The target is a viral terminase small subunit.

Target sequence: MTDDTKDMALDSIAIAHSHLCDIYDDLPGMLESAKLAIAAYDRSGRYKDSVAREGLIVVKTALEHLAKHLIAADEPIGTVTEMERPSVTDKQPRLSQRKIEKVKR

Starting binder sequence: SDLLEKIKDILKKVKAIAKSLLAILARMKRKMKDDDDDDDDDDDDEELVDEIIKALKEFIKFVDSLIDKVDELEDKLDD

Predicted complex (target, then binder):
Amino acid sequence: MTDDTKDMALDSIAIAHSHLCDIYDDLPGMLESAKLAIAAYDRSGRYKDSVAREGLIVVKTALEHLAKHLIAADEPIGTVTEMERPSVTDKQPRLSQRKIEKVKR
Amino acid sequence: SDLLEKIKDILKKVKAIAKSLLAILARMKRKMKDDDDDDDDDDDDEELVDEIIKALKEFIKFVDSLIDKVDELEDKLDD
Repeated sequence: MTDDTKDMALDSIAIAHSHLCDIYDDLPGMLESAKLAIAAYDRSGRYKDSVAREGLIVVKTALEHLAKHLIAADEPIGTVTEMERPSVTDKQPRLSQRKIEKVKR
Repeated sequence: SDLLEKIKDILKKVKAIAKSLLAILARMKRKMKDDDDDDDDDDDDEELVDEIIKALKEFIKFVDSLIDKVDELEDKLDD
């Protein structure tokens, strides 16, 4: 494994780490929004249309955002995992890449 | 490999917080059912909570999958 390959793997892992830090930073806010929603519901018993529902919508929107970060973290980990699979002996038949190499400047 | 340990630690913390959120949502859903004498008006709120619970369960499964991938990657790098 070359030093350049190690640098690329570290860069990919760092990207995953950044996305996971973003998730970790946002999760407490989601938890608070859920707590506020249940507290609003407890307060009114019929407060299902305004404060509690807005809190739930904030939680749903945040969860969709966090899912995008989780997907973004998964991709570089998968890339590094492919770098660490030397037992696959099948050739990589990328004939289209050979056309690119022929024209490359 | 120190960065992989940090990633795994964050994933475990993310999972723990996500489970706490799931418990809060499950509690809220139980209160909605207890309050429901006229269920047609409350279905939209219960459906929203159910959607979030379902998505959160899938999120937790995805987090578990990533923990497994990081464990596998750490084992390969240690060799």

Every structure and outcome described here is computed, and no binding measurement backs any of them.

## Variant 1: F59Y/L73M

Both replacements lie in the binder's second helix, where F59 rests against the target's L63, L66, A67 and L70, and L73 meets target V80. The modelled interface deteriorates sharply, and the starting design remains the incumbent.

No reliable bound arrangement emerges, so there are no new contacts to read. Burying a tyrosine hydroxyl among nonpolar side chains is a plausible cost, but the methionine could also be responsible.

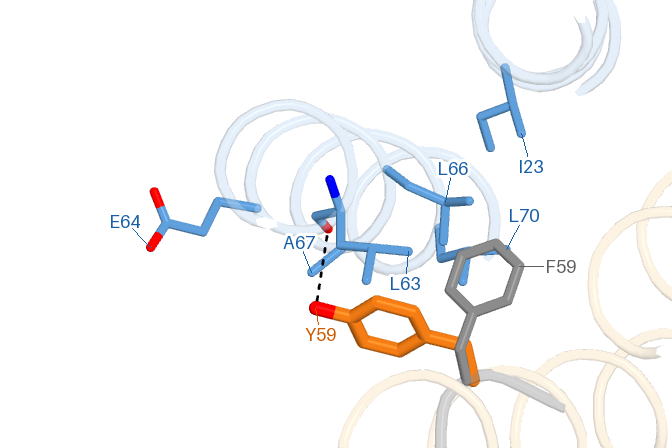
F59Y near target L63, L66, A67 and L70, with the old side chain in gray, the new one in orange and target residues in blue. Each close-up shows one of several predicted models, with close polar atoms joined by dashes; the text follows the consensus of the predictions, so the two can differ.

## Variant 2: L21I

L21, in the binder's first helix, touches the target's M30 and L31. With isoleucine there, predicted affinity rises substantially, and this variant becomes the incumbent.

I21 keeps the same partners, while binder I17, a turn away, now also reaches target L31. Isoleucine branches closer to the backbone than leucine and may fit this hydrophobic patch more snugly, though the contacts hardly explain so large a gain.

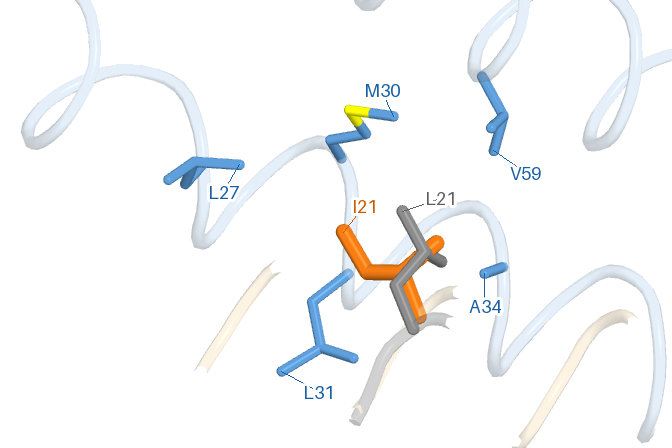
L21I beside target L27, M30, L31 and A34.

## Variant 3: I17K

Binder I17 lies against the target's Y24, L27 and L31. Lysine at this position is computed to be unfavorable, so the incumbent stays.

K17 retains only L27, and a new salt bridge elsewhere, from binder D41 to target K48, does not compensate. Probably a flexible, charged side chain covers this nonpolar surface less well than isoleucine does.

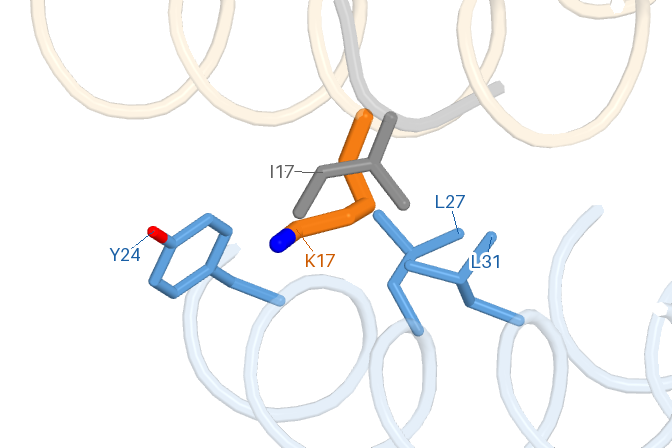
I17K with target Y24, L27 and L31.

## Variant 4: L4E/F62Y

Near the binder's N-terminus, L4 touches target I13; in its second helix, F62 meets target L70, I71 and D74. Predicted affinity is essentially unchanged, and neither replacement is kept.

E4 still reaches I13, and Y62 holds the old contacts while adding a hydrogen bond to D74. The acidic neighbor may be why a hydroxyl is tolerated here. Still, a new hydrogen bond need not bring a net gain, since both groups must give up bonds to water.

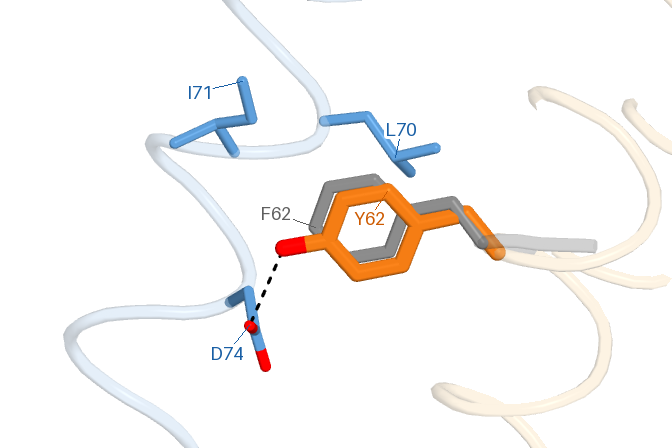
F62Y alongside target L70, I71 and D74.

## Variant 5: M28Q/I52Y

M28, in the binder's first helix, sits among target A37, I38, Y41 and L56. From the second helix, I52 touches target L56 and K60. The pair is computed to be strongly unfavorable and is discarded.

The binder can no longer be placed with confidence. Glutamine brings a polar amide into a largely hydrophobic site, and tyrosine may crowd the space around target L56; either could be the cause.

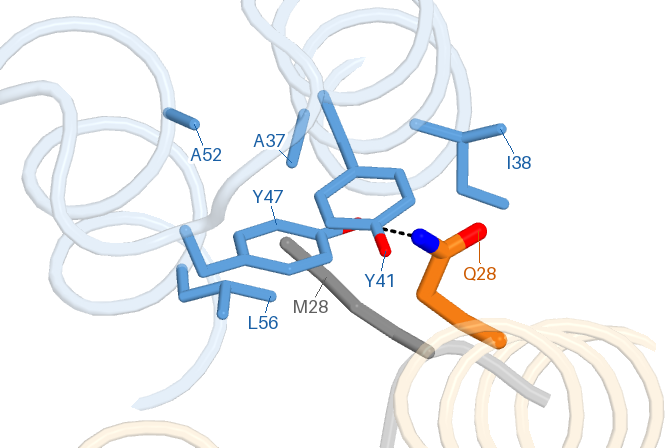
M28Q amid target A37, I38, Y41 and L56.

## Variant 6: I17M/M28W

Both replacements are in the binder's first helix: I17 contacts target Y24, L27 and L31, and M28 contacts target A37, I38, Y41 and L56. Predicted affinity falls steeply, leaving the incumbent in place.

M17 keeps L27 and finds P28, but lets go of Y24 and L31. W28 adds target A52, while binder R27 and K31 lose their packing against target I38 and D42, respectively. Tryptophan may be bulky enough to push its neighbors away, although the losses at position 17 could matter as much.

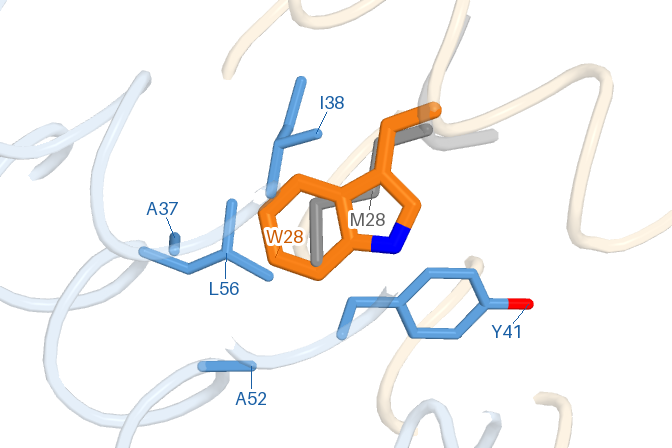
M28W surrounded by target A37, I38, Y41, A52 and L56.

## Variant 7: E74I/K76M

Near the binder's C-terminus, E74 has no lasting partner on the target, while K76 touches target E84 and P86 and sits near the positively charged R85. The modelled interface is about as good as before, and the incumbent stands.

I74 also stays off the target. M76 lies against E84 and R85, and binder E72 forms a salt bridge with R85. Removing the lysine presumably relieves repulsion, but no net benefit appears.

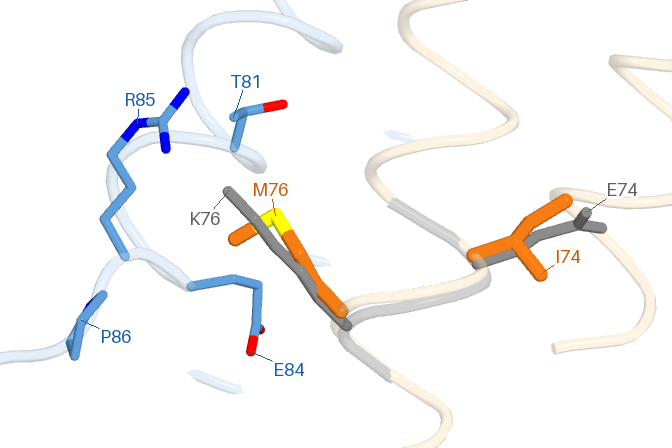
E74I and K76M with target T81, E84, R85 and P86.

## Variant 8: L77F

L77, at the end of the binder's second helix, touches target E84. Phenylalanine leaves predicted affinity roughly level and is not adopted.

F77 meets target I13 and V80 instead, and binder L73 trades target E84 for T81. The new partners suit an aromatic ring, so the contacts alone do not explain the lack of gain.

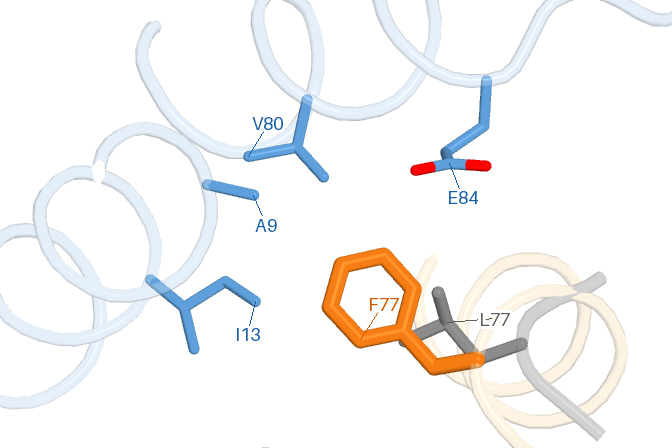
L77F near target A9, I13, V80 and E84.

## Variant 9: L48I/K69E

In the binder's second helix, L48 rests on target R53 and L56, while K69 forms a salt bridge with target D74 and touches I77. The modelled interface deteriorates, and both replacements are dropped.

I48 only grazes its former partners. E69 gains a hydrogen bond to target T81 and a salt bridge to R94, but puts a negative charge beside D74. That repulsion, looser packing at position 48, or both probably outweigh the gains.

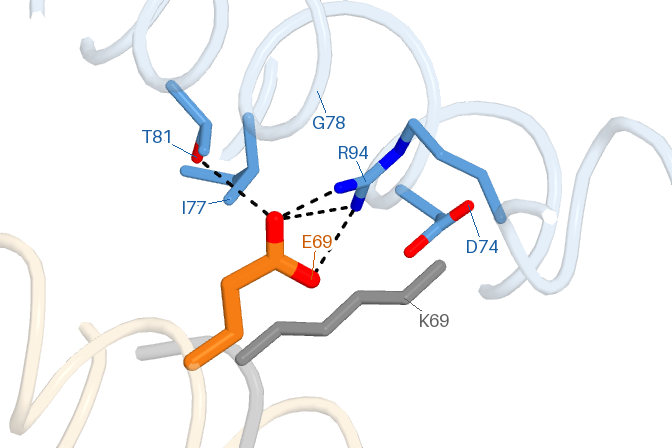
K69E with target D74, I77, T81 and R94.

## Variant 10: I24A/E51Q

I24, in the binder's first helix, covers target A34, K35 and I38; E51, in the second, makes a salt bridge with target K60. Predicted affinity falls, so the incumbent is retained.

A24 scarcely reaches I38, and binder R27, M28 and K31 each lose some packing. Q51 still hydrogen-bonds to K60, but without the charge pairing. Both replacements appear to give something up, and their shares cannot be separated.

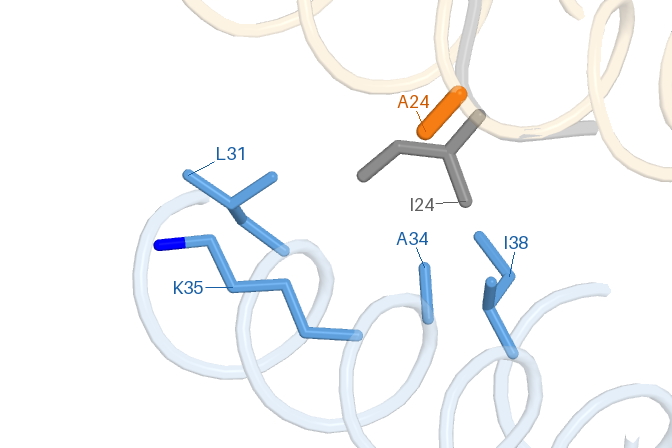
I24A facing target L31, A34, K35 and I38.

## Variant 11: V14I

V14, in the binder's first helix, nestles against target I23, Y24 and L27. Isoleucine is computed to be neutral and is not carried forward.

I14 additionally reaches target L20, and binder I10 picks up target C21 and Y24. The site seems to have room for another carbon, but valine may already cover the surface that matters.

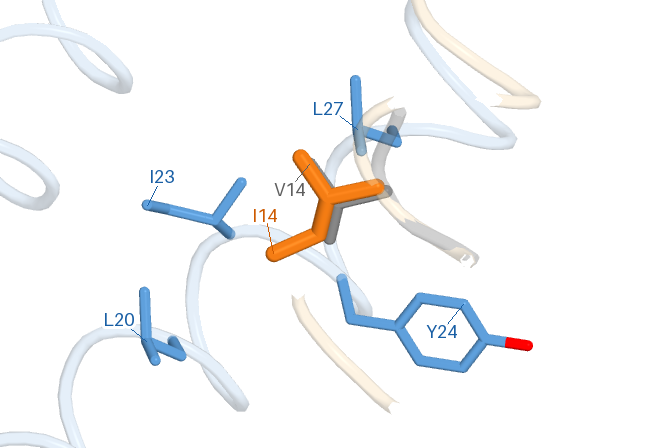
V14I among target L20, I23, Y24 and L27.

## Variant 12: L4F/L25K

In the binder's first helix, L4 touches target I13, and L25 just brushes target L56. The modelled interface deteriorates severely, and the incumbent stays.

The prediction yields no trustworthy complex. A residue with little target contact can still support the binder's own fold, so lysine at 25 might disturb helix packing or bury a charge. An effect of F4 cannot be excluded.

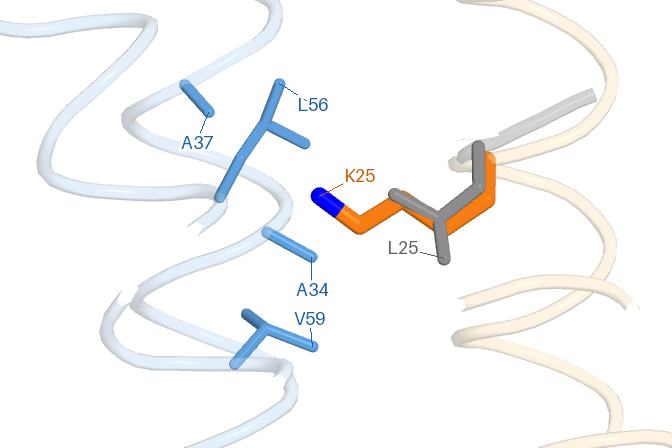
L25K near target A34, A37, L56 and V59.

## Variant 13: F62W/K76R

Binder F62 contacts target L70, I71 and D74, and binder K76 touches target E84 and P86, close to R85. Predicted affinity holds about steady, and neither replacement is taken up.

W62 keeps L70 and I71 but loses D74. R76 gives up the lysine's packing and remains a positive charge near R85. Together with the earlier tyrosine, this suggests that position 62 accepts a range of aromatic rings.

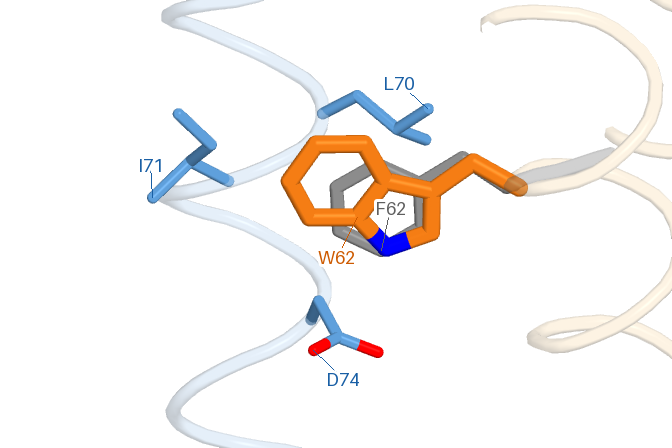
F62W against target L70, I71 and D74.

## Variant 14: I7A/L73K

I7, early in the binder's first helix, lies against target I13, H17 and L20. L73, late in the second, touches target V80 and E84. This combination is computed to be highly unfavorable and is set aside.

A7 retains only a faint contact with L20. K73 leaves its old partners for target T81, hydrogen-bonding to its backbone. Hydrophobic contact is lost at both positions, which probably costs more than the hydrogen bond returns.

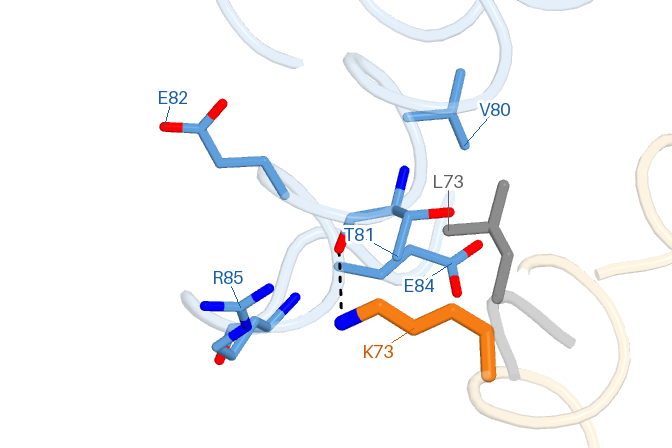
L73K with target V80, T81, E84 and R85.

## Variant 15: L73F/K76N

These replacements sit a turn apart on the binder, where L73 meets target V80 and E84, and K76 meets target E84 and P86. Predicted affinity falls, and the incumbent is unchanged.

F73 keeps the leucine's partners, whereas N76 hardly reaches E84. The shorter asparagine may leave too little contact, or the ring may fit awkwardly; this variant cannot distinguish the two.

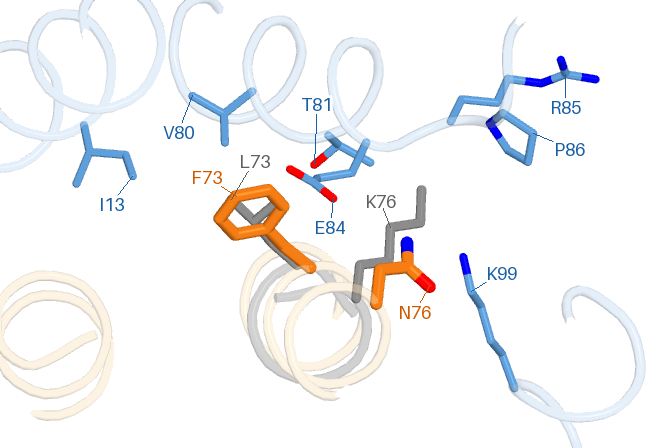
L73F and K76N near target I13, V80, T81, E84 and P86.

## Variant 16: D43E/L73F

D43, in the binder's second helix, has no persistent target contact, and L73 touches target V80 and E84. The modelled interface deteriorates, so neither replacement is kept.

E43 remains unengaged. F73 now meets target A9, I13 and V80, while both it and binder L77 lose target E84. Since L73F is common to this variant and the previous one, and D43E is conservative, the ring is the likelier culprit, perhaps being too bulky here.

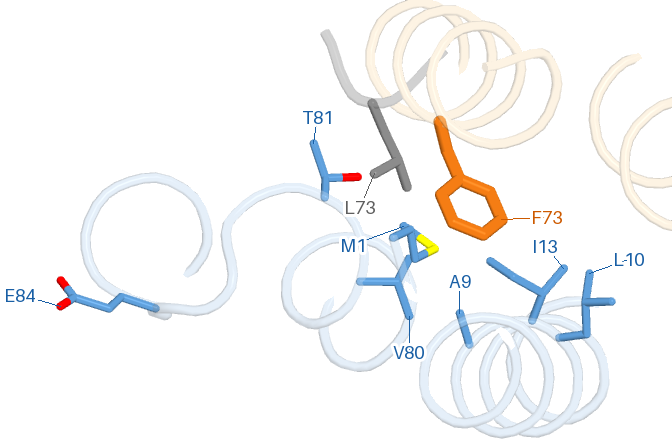
L73F beside target A9, I13, V80 and E84.

## Variant 17: M28F/D45L

Binder M28 sits among target A37, I38, Y41 and L56, while D45, in the binder's second helix, forms a salt bridge with target R53. The pair is computed to be favorable, and both replacements enter the new incumbent.

F28 keeps I38, Y41 and L56, and L45 lies against target Y41, A52 and R53. The salt bridge is gone, as is the hydrogen bond from binder D35 to target Y41, and binder D41 and D42 now sit near the like-charged target D49. Hydrophobic packing around Y41 seems to outweigh these costs, with phenylalanine perhaps fitting where glutamine was too polar and tryptophan too large. Neither replacement can be credited alone.

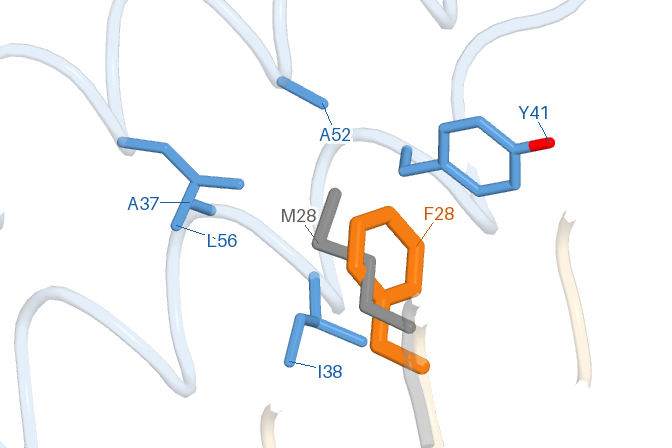
M28F within reach of target A37, I38, Y41, A52 and L56.

## Variant 18: L73I/K76M

In the incumbent, binder L73 touches target V80, and binder K76 touches target E84 near the positive R85. Predicted affinity rises, and this variant takes over as incumbent.

I73 contacts V80 and T81, while M76 meets target M1, T81 and E84 without the charge repulsion. Binder K69 also gains T81, and binder L77 gains M1. The helix end appears to settle more closely onto the target. K76M brought no gain alongside E74I, so the benefit may come from I73, from the pairing or from the changed background.

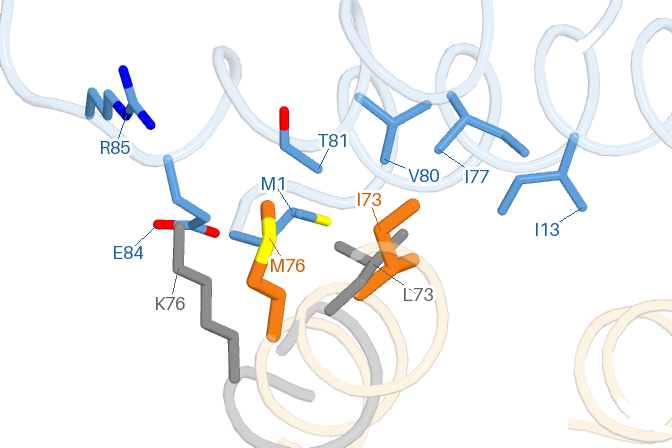
L73I and K76M with target M1, V80, T81, E84 and R85.

## Variant 19: L77F

Binder L77 now touches target M1. With phenylalanine in its place, the modelled interface neither improves nor deteriorates appreciably, and leucine stays.

F77 keeps M1 and adds target K6, A9 and L10. As before, the ring finds new partners without a predicted benefit, perhaps because a helix end is too mobile to profit from them.

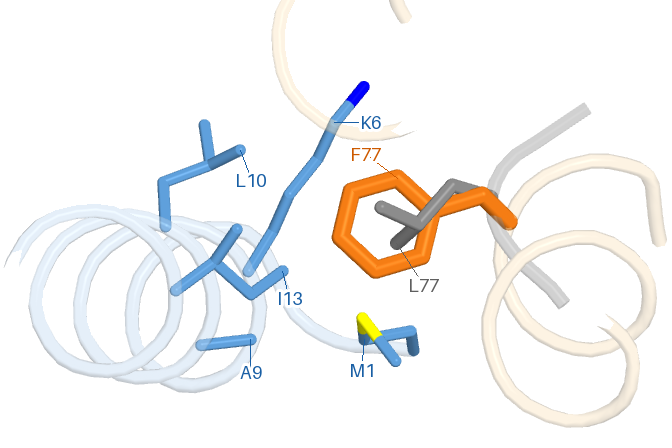
L77F next to target M1, K6, A9 and L10.

## The resulting design

The best design overall is variant 18, which carries L21I/M28F/D45L/L73I/K76M. Its interface is modelled with confidence, and its predicted affinity is far above that of the starting design.

Final binder sequence: SDLLEKIKDILKKVKAIAKSILAILARFKRKMKDDDDDDDDDDDLEELVDEIIKALKEFIKFVDSLIDKVDEIEDMLDD

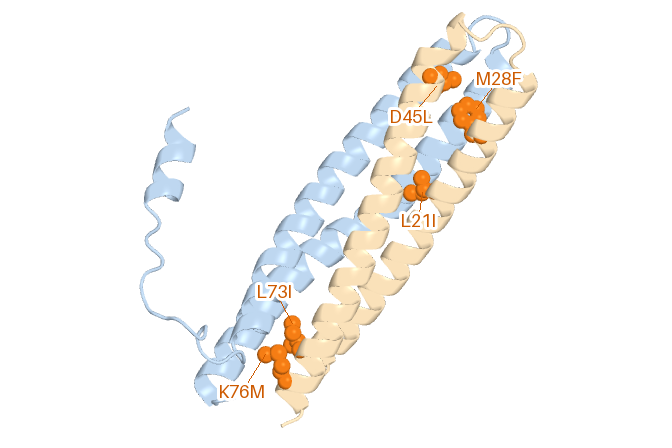
The whole final complex, with the target in pale blue, the binder in pale orange and side chains that differ from the start as orange spheres.

## What the predictions favor

The predictions favor a long hydrophobic face spread over both binder helices. On the first, aliphatic side chains at 7, 14, 17, 21 and 24 follow the target from I13 to K35, with isoleucine at 21 the clearest single gain. Binder F28 and L45 together suit the patch around target Y41. On the second helix, L48, I52 and F59 cover target L56 through L70, position 62 takes an aromatic ring, and I73 with M76 suits the surface around target V80 and T81. Binder K31, E51 and K69 supply opposite charges for target D42, K60 and D74.

Most cautions come from paired replacements and are therefore tentative. The predictions disfavor lysine at binder positions 17, 25 and 73, alanine at 7 and 24, an acid facing target D74, glutamine or tryptophan at 28, tyrosine at 52 or 59, and phenylalanine at 73. Extra bulk at 14, 62 or 77 is tolerated but brings no predicted gain.